The surface this nanobody covers is a stretch of beta strands and connecting loops on a PqqD family protein from unclassified Theionarchaea. It offers hydrophobic side chains to lean on, backbone groups open to hydrogen bonding, and a few charged residues.

Target sequence: MEHDYKPKKTDRLISREEDENLLIFDPDTGSIKVLNETAALIWNSIDEKNSVKDIVDIICRENPDEDRKTIEEDVLRFLRDLQEHSYIEE

Starting nanobody: QVQLQESGGGLVQAGGSLRLSCAAAGRISSLLALGWFRQAPGKEREFVGTMVIGMDFTYYADSVKGRFIISRDNAKNTVYLQMNSLKPEDTAVYYCAAQANIEDPNNGFSYWGQGTQVTVSS

Co-folded model of the target and the binder:
């Protein structure tokens, strides 16, 4: 996944905030994914304008005590997981 | 491992109501969601509605929204599907399904009941 790539959410997905979690629901399959605060921030930063690099920068700003390379690996892993399950478009 | 059993199906006239039950047994503390699906003869199984365990979230397919209501009885480990204003096109085998809250819940609904027949006569 290239750092200049700008991910796009799959249009059919429904999201809802529940306390500190974000719930993503796929009405075609009935499947549910629950995101913690950090994953929810990544998800909410996917807007077709932010590149992967921009998303990593956002997470780094919100987690200043965390190592940037660790954050980058986690963001990329999460984005690949979303792509593999068709939660973001190719 | 979770076992699911549907009951309450039958024959009903159009405009009528039925309540389906889904009894869950086994490791139910590991469940993320319970859902209802249906399959009419010659058609693919379709999503009807779902309830997330432990959250205030329910969601319904457009074809049943406003007519079907999912509810839960925590004491009985049972989820219900109240079906109102039934139409002939609601005729199908109805399945209860569960999505497990395992390390990666992305696998969708893995536990399925055997189904209960609902027939809506015109």
């Amino acid at each position: 996944m290239e750092h200049d790539y700008k991910p796009k959410k799959t249009d059919r997905l429904i999201s809802r905030e529940e306390d500190e979690n974000l719930l993503i629901f796929d009405p075609d399959t009935g499947s549910i994914k629950v995101l913690n605060e950090t994953a929810a921030l990544i998800w909410n930063s996917i807007d077709e304008k932010n590149s992967v690099k921009d998303i990593v920068d956002i997470i780094c700003r919100e987690n200043p005590d965390e190592d940037r390379k660790t954050i980058e690996e986690d963001v990329l892993r999460f984005l690949r997981d979303l792509q593999e399950h068709s939660y973001i478009e190719e | 491992q979770v076992q699911l059993q549907e009951s309450g199906g039958g024959l009903v006239q159009a405009g009528g109501s039925l309540r389906l039950s889904c009894a869950a047994a086994g490791r139910i503390s590991s469940l993320l969601a319970l859902g209802w699906f249906r399959q009419a003869p010659g058609k693919e199984r379709e999503f009807v509605g779902t309830m997330v365990i432990g959250m205030d979230f329910t969601y319904y397919a457009d074809s049943v929204k406003g007519r079907f209501i999912i509810s839960r009885d925590n004491a009985k480990n049972t989820v219900y599907l109240q079906m109102n204003s039934l139409k002939p096109e609601d005729t199908a085998v109805y399945y209860c399904a569960a999505q497990a809250n395992i390390e990666d819940p992305n696998n969708g609904f893995s536990y399925w009941g055997q189904g209960t027949q609902v027939t809506v006569s015109s």

All structures and outcomes here are computed, so they are plausible predictions that no experiment has checked. Numbering runs sequentially along each chain, with no antibody scheme, and residues belong to the binder unless marked as the target's.

At the start, Leu32 in CDR1, Val52 in CDR2 and Gln99 in CDR3 gather around target Ile32, while Phe47, Thr50, Phe57 and Tyr59 meet target Phe25. Each step edits the working design, the best so far, and is compared with it.

What happens on changing Pro105 to Glu and Phe109 to Tyr, both in CDR3?

Prediction: The pair is computed to be favorable and is carried forward. Tyr109 rests against target Gly30 as Phe did, and adds a hydrogen bond to its backbone. Position 105 has no lasting contact before or after. The new hydroxyl is a likely explanation, though removing a rigid proline could also matter.

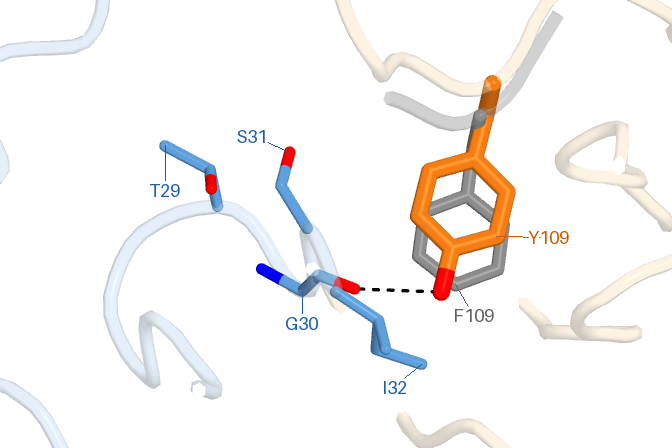
Phe109 to Tyr beside target Thr29, Gly30, Ser31 and Ile32, with the old side chain gray, the new one orange and target residues blue. Only one of the repeated predictions is pictured each time, with dashes for its possible hydrogen bonds; the description keeps to bonds found in a majority of the models.

How about Tyr59 to Lys in CDR2, with Tyr109 to His?

Prediction: Predicted binding is far weaker. Tyr59 had covered target Ile14, Phe25 and Pro27, and Tyr109 had bonded to target Gly30, but the variant cannot be placed reliably. Lysine seems ill suited to that nonpolar patch, although either edit could be responsible.

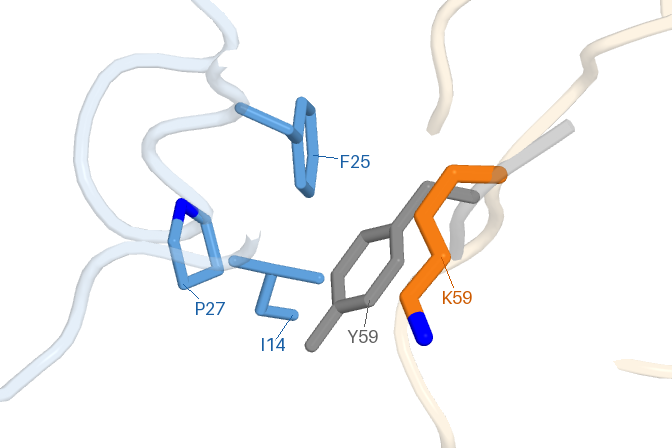
Tyr59 to Lys, with target Ile14, Phe25 and Pro27.

What comes of Leu32 to Val in CDR1 and Met55 to Arg in CDR2?

Prediction: This variant is predicted to bind more weakly. The shorter valine keeps target Ile32 but no longer reaches target Val34. Arg55 retains methionine's contact with target Glu18 and adds target Leu23, which Val52 loses. Thinner hydrophobic packing may outweigh any charge attraction.

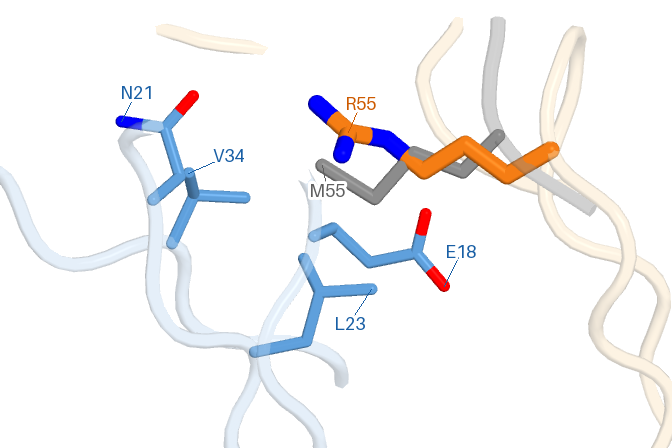
Met55 to Arg among target Glu18, Asn21, Leu23 and Val34.

What does Phe57 to Ile do in CDR2?

Prediction: Predicted binding is stronger, and Ile57 joins the working design. Phenylalanine lay against target Arg16, Leu23 and Phe25, whereas isoleucine meets target Arg16 and Glu18. Thr50 and Tyr59 trade some earlier contacts for target Ile32, and Met55 gains target Leu23. The smaller side chain may let CDR2 settle around these hydrophobic residues.

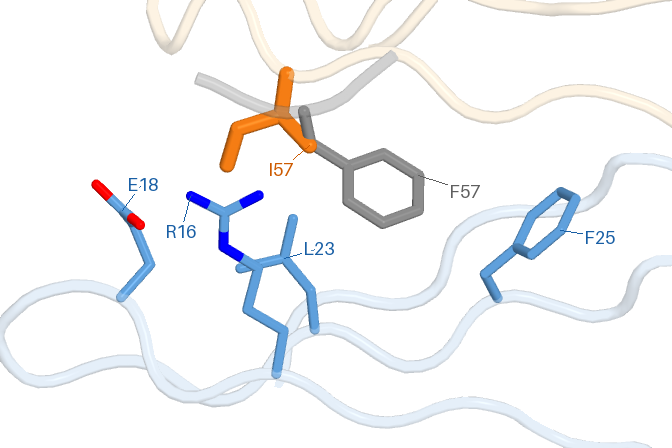
Phe57 to Ile, with target Arg16, Glu18, Leu23 and Phe25.

What about Ala33 to Arg in CDR1, together with Tyr59 to Leu?

Prediction: The combination is computed to be strongly unfavorable. Ala33 had grazed target Ile32, and Tyr59 had lain against target Phe25 and Ile32. No dependable pose emerges, so crowding by arginine and loss of the aromatic ring remain only possible causes.

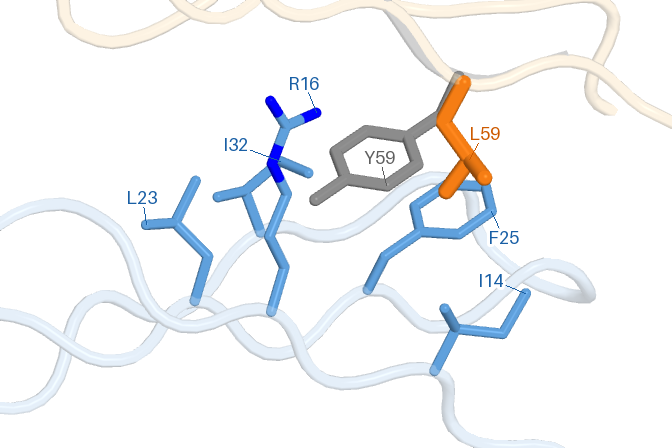
Tyr59 to Leu laid onto the earlier design's pose, near target Leu23, Phe25 and Ile32.

How does CDR3 respond to Asp104 to Asn and Asn107 to Val?

Prediction: Predicted binding is about the same, and neither edit is kept. Asp104 only brushed target His85, while Asn104 forms hydrogen bonds involving backbone with target Lys33, Val34 and Asn36. However, Val107 gives up a backbone bond to target Ser31, and Glu105 loses one to target His85. Gains and losses may cancel.

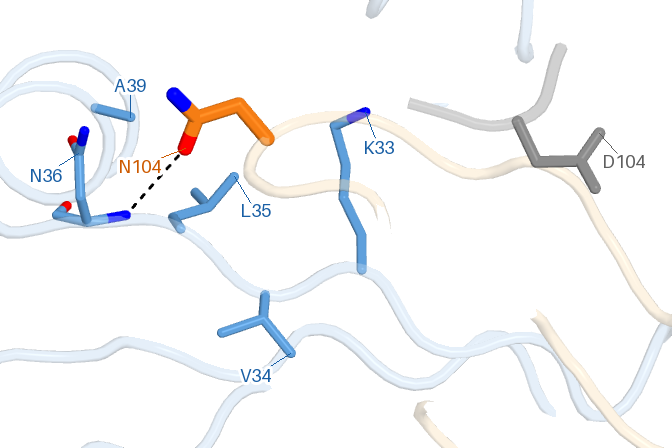
Asp104 to Asn near target Lys33, Val34 and Asn36, with the old binder laid onto the new pose.

And Ala33 to Leu with Asn107 to Pro?

Prediction: The nanobody is predicted to bind much more weakly. Leu33 reaches target Ser31 and Ile32, while Pro107 swaps the bond to target Ser31 for contact with target His85. Thr50 and Val52 both leave target Ile32. Extra bulk at 33 may displace them, and proline may also distort CDR3.

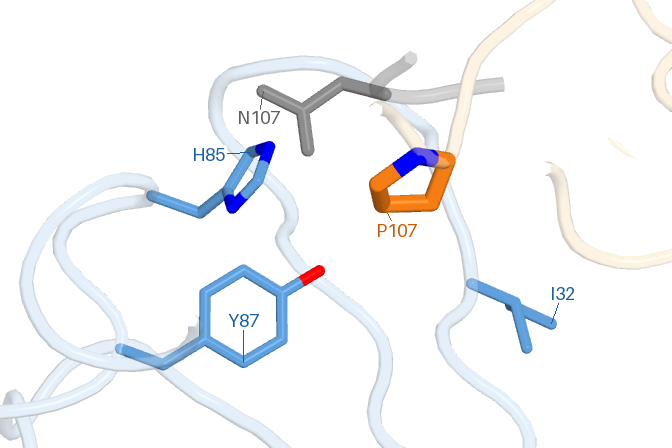
Asn107 to Pro near target Ile32, His85 and Tyr87, with the old binder laid onto the new pose.

What follows from pairing Tyr59 to Leu with Tyr109 to His?

Prediction: Modelled binding is far weaker. The tyrosines had engaged target Phe25, Ile32 and Gly30, and without them there is no trustworthy pose. Their separate contributions cannot be read from this pair.

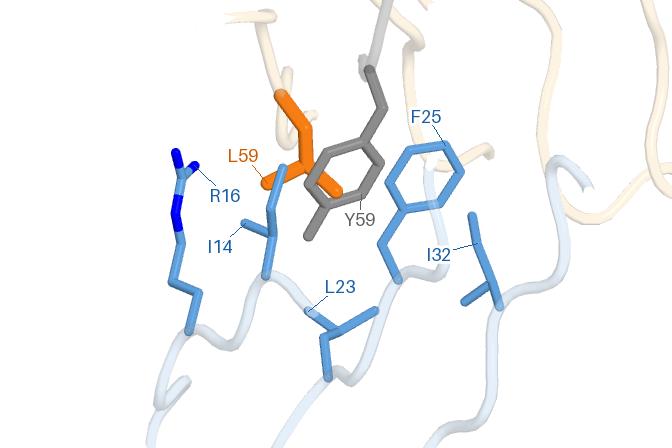
Tyr59 to Leu, with target Ile14, Arg16, Leu23, Phe25 and Ile32.

What does Tyr109 to Arg do alone?

Prediction: This edit is computed to be strongly unfavorable. Arginine finds no stable contact, losing both the packing and the hydrogen bond at target Gly30. Glycine leaves its backbone exposed, which probably suits a broad, flat ring better than a flexible, charged chain.

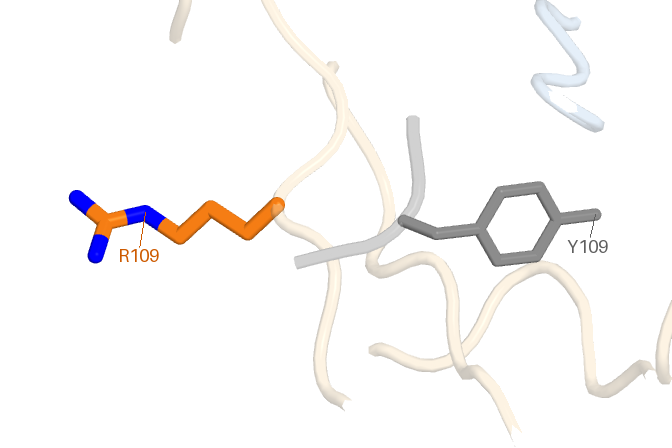
Tyr109 to Arg, with the old binder laid onto the new pose and no target residue near enough to draw.

What is the effect of Asn106 to Thr in CDR3?

Prediction: Predicted binding is essentially unchanged, so Asn106 stays. Both small polar residues merely skim target His85.

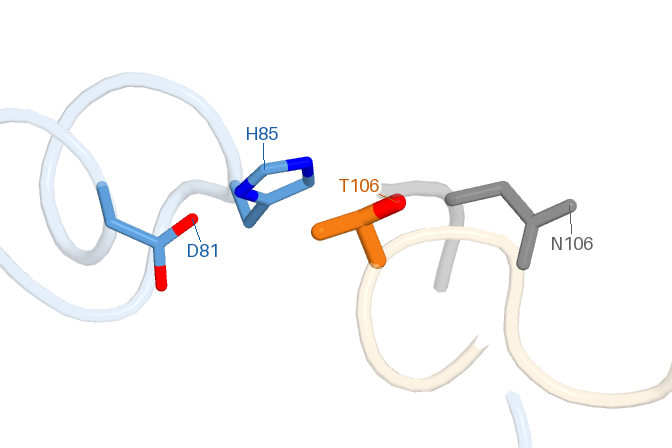
Asn106 to Thr beside target Asp81 and His85.

How do Tyr59 to Ala and Tyr109 to Ile fare?

Prediction: The variant is predicted to bind far more weakly, and its placement is uncertain. Nonpolar character alone apparently cannot replace the two rings that met target Phe25, Ile32 and Gly30.

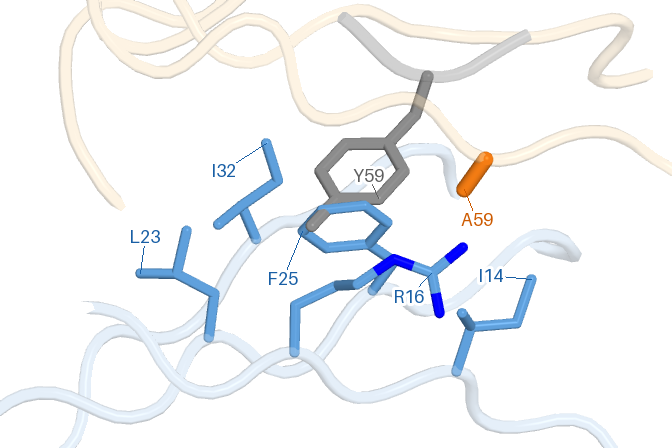
Tyr59 to Ala, with target Leu23, Phe25 and Ile32 among the residues drawn.

What if Asp104 to Asn is combined with Asn106 to Thr?

Prediction: Predicted binding is stronger, and both edits are carried forward. Each position had only grazed target His85. Now Thr106 hydrogen bonds to target Lys33 and Asp81, nestles against target Lys33, His85 and Tyr87, and bonds through its backbone to target Asp81 and His85. Asn104 holds no steady contact, and Glu105 loses its bond to target His85. Since Thr106 alone made little difference, removing the charge at 104 may let the loop seat the threonine.

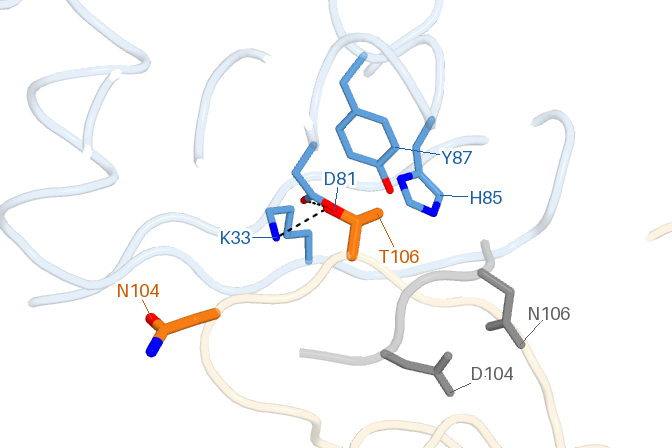
Asn106 to Thr and Asp104 to Asn near target Lys33, Asp81, His85 and Tyr87, with the old binder laid onto the new pose.

What about Glu105 to Leu and Thr106 to Asp in the same loop?

Prediction: The pair is computed to be unfavorable. Asp106 still touches target Lys33 but loses threonine's hydrogen bonds, while position 105 exchanges faint contacts with target Lys33 and Asp81 for one with target Ile32. A carboxylate probably sits poorly near target Asp81, though the leucine may share responsibility.

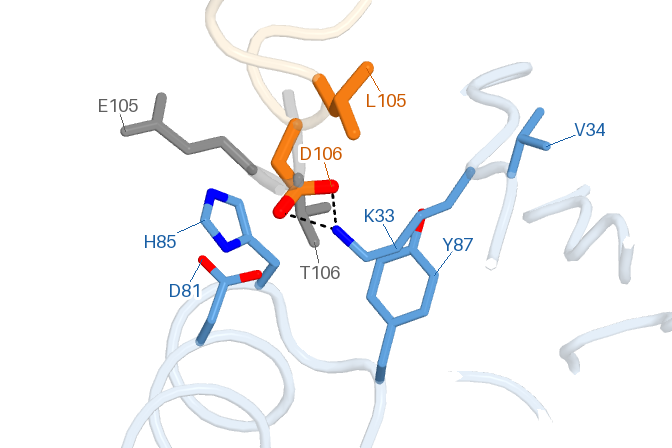
Thr106 to Asp and Glu105 to Leu, with target Lys33, Val34, Asp81, His85 and Tyr87.

How does Met55 to Asn play out in CDR2?

Prediction: Predicted binding is weaker. Methionine leaned on target Leu23, whereas asparagine hardly reaches target Glu18 or Leu23, and Val52 loses that leucine too. A short polar group seems a poor cover for this hydrophobic spot.

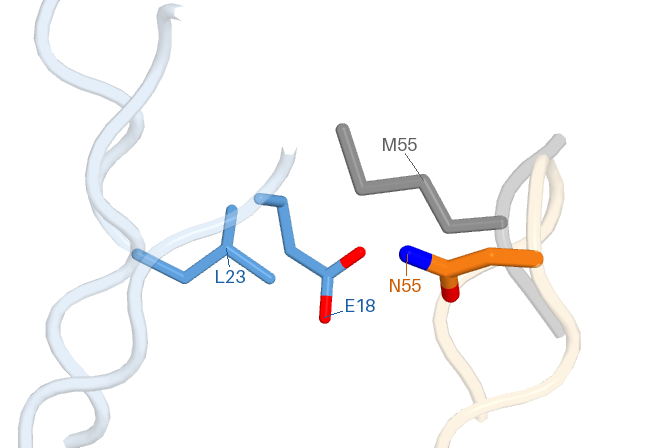
Met55 to Asn beside target Glu18 and Leu23.

What do Ile102 to Val and Glu103 to Tyr bring to CDR3?

Prediction: The result is predicted to bind more weakly. Neither original residue had a lasting contact, nor does Val102. Tyr103 gains target Val34 and Asn104 gains hydrogen bonds, but framework Phe37 leaves target Thr29 and Thr106 loses its backbone bond to target His85. The contacts do not clearly explain the net loss.

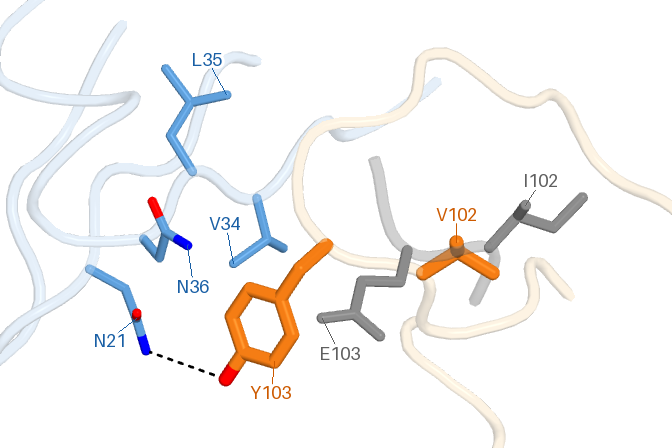
Glu103 to Tyr and Ile102 to Val, with target Asn21, Val34, Leu35 and Asn36.

What happens when Met55 to Asn comes with Asn101 to Leu in CDR3?

Prediction: Computed binding is far weaker. Positions 55 and 52 again lose their packing against target Leu23. Position 101 has no steady contact either way, so the larger drop is unexplained.

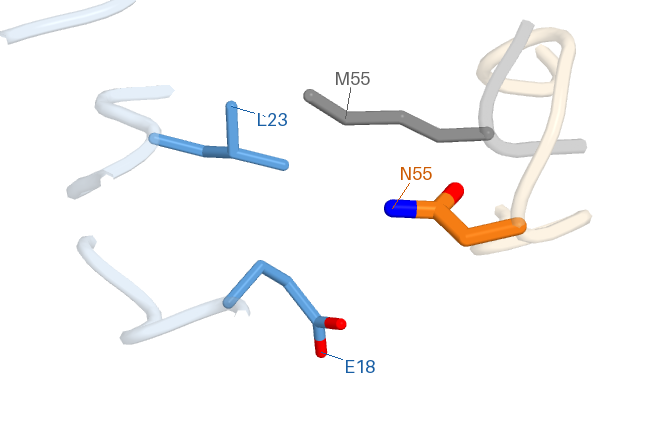
Met55 to Asn, shown with target Glu18 and Leu23.

How about Tyr59 to Val in CDR2 and Gln99 to Tyr in CDR3?

Prediction: These edits are computed to be unfavorable. Tyr99 preserves glutamine's contacts with target Ser31 and Ile32, including the hydrogen bond. Val59 keeps target Phe25 but trades target Ile32 for target Pro27, and Thr50 also leaves target Ile32. Reduced cover there may be the cost, although neither edit is isolated.

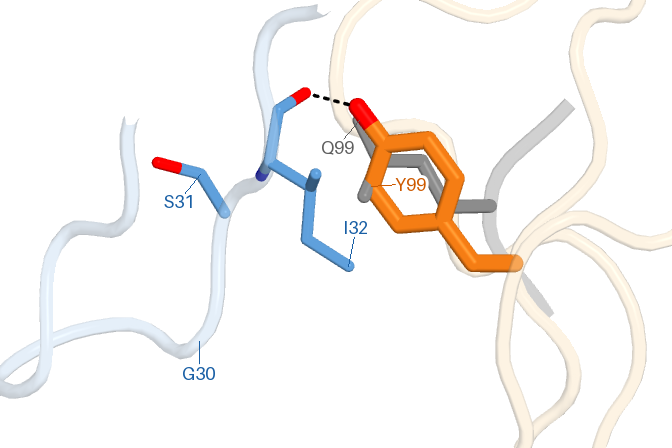
Gln99 to Tyr beside target Gly30, Ser31 and Ile32.

What does Glu103 to Tyr do by itself?

Prediction: Predicted binding is weaker. Tyrosine again reaches target Val34, where glutamate made no stable contact, and Asn104 bonds to target Lys33, Val34 and Asn36. Meanwhile Phe37, Thr50 and Val52 lose target Thr29, Ile32 and Leu23, respectively. The new foothold may pull the binder away from more useful packing.

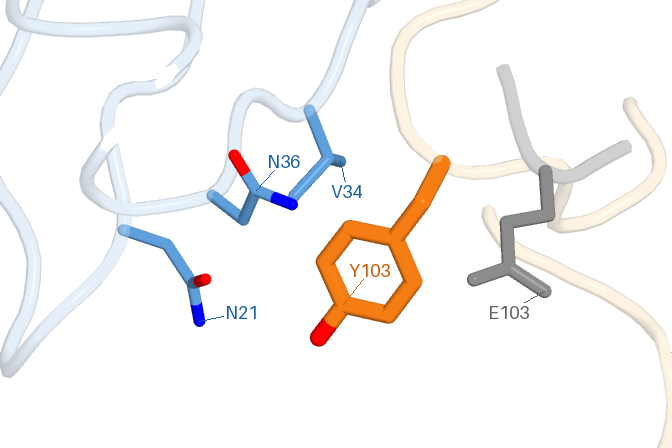
Glu103 to Tyr, with target Asn21, Val34 and Asn36.

The best design overall carries Phe57 to Ile, Asp104 to Asn, Pro105 to Glu, Asn106 to Thr and Phe109 to Tyr. It is predicted to bind far more tightly than the start, with moderate confidence in the modelled interface.

Final nanobody: QVQLQESGGGLVQAGGSLRLSCAAAGRISSLLALGWFRQAPGKEREFVGTMVIGMDITYYADSVKGRFIISRDNAKNTVYLQMNSLKPEDTAVYYCAAQANIENETNGYSYWGQGTQVTVSS

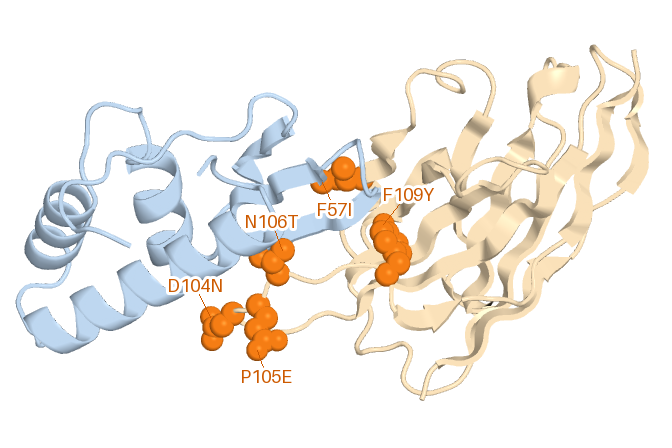
The whole final complex, with the target pale blue, the binder pale orange and side chains that differ from the start as orange spheres.

The predictions favor a binder that covers target Leu23, Phe25, Ile32 and Val34 with largely hydrophobic side chains, here Leu32, Phe47, Thr50, Val52, Met55 and Tyr59, and that has isoleucine in preference to phenylalanine at 57. Hydrogen bonds complete the interface: Tyr109 and Gln99 reach the backbone of target Gly30 and Ile32, and Thr106, when accompanied by Asn104, engages target Lys33 and Asp81.

They argue against arginine at 109, asparagine at 55 and tyrosine at 103. On the less direct evidence of paired edits, they also discourage replacing Tyr59, enlarging Ala33, shortening Leu32 or putting an acid at 106. New contacts are not expected to help when they cost the packing around target Ile32 and Leu23.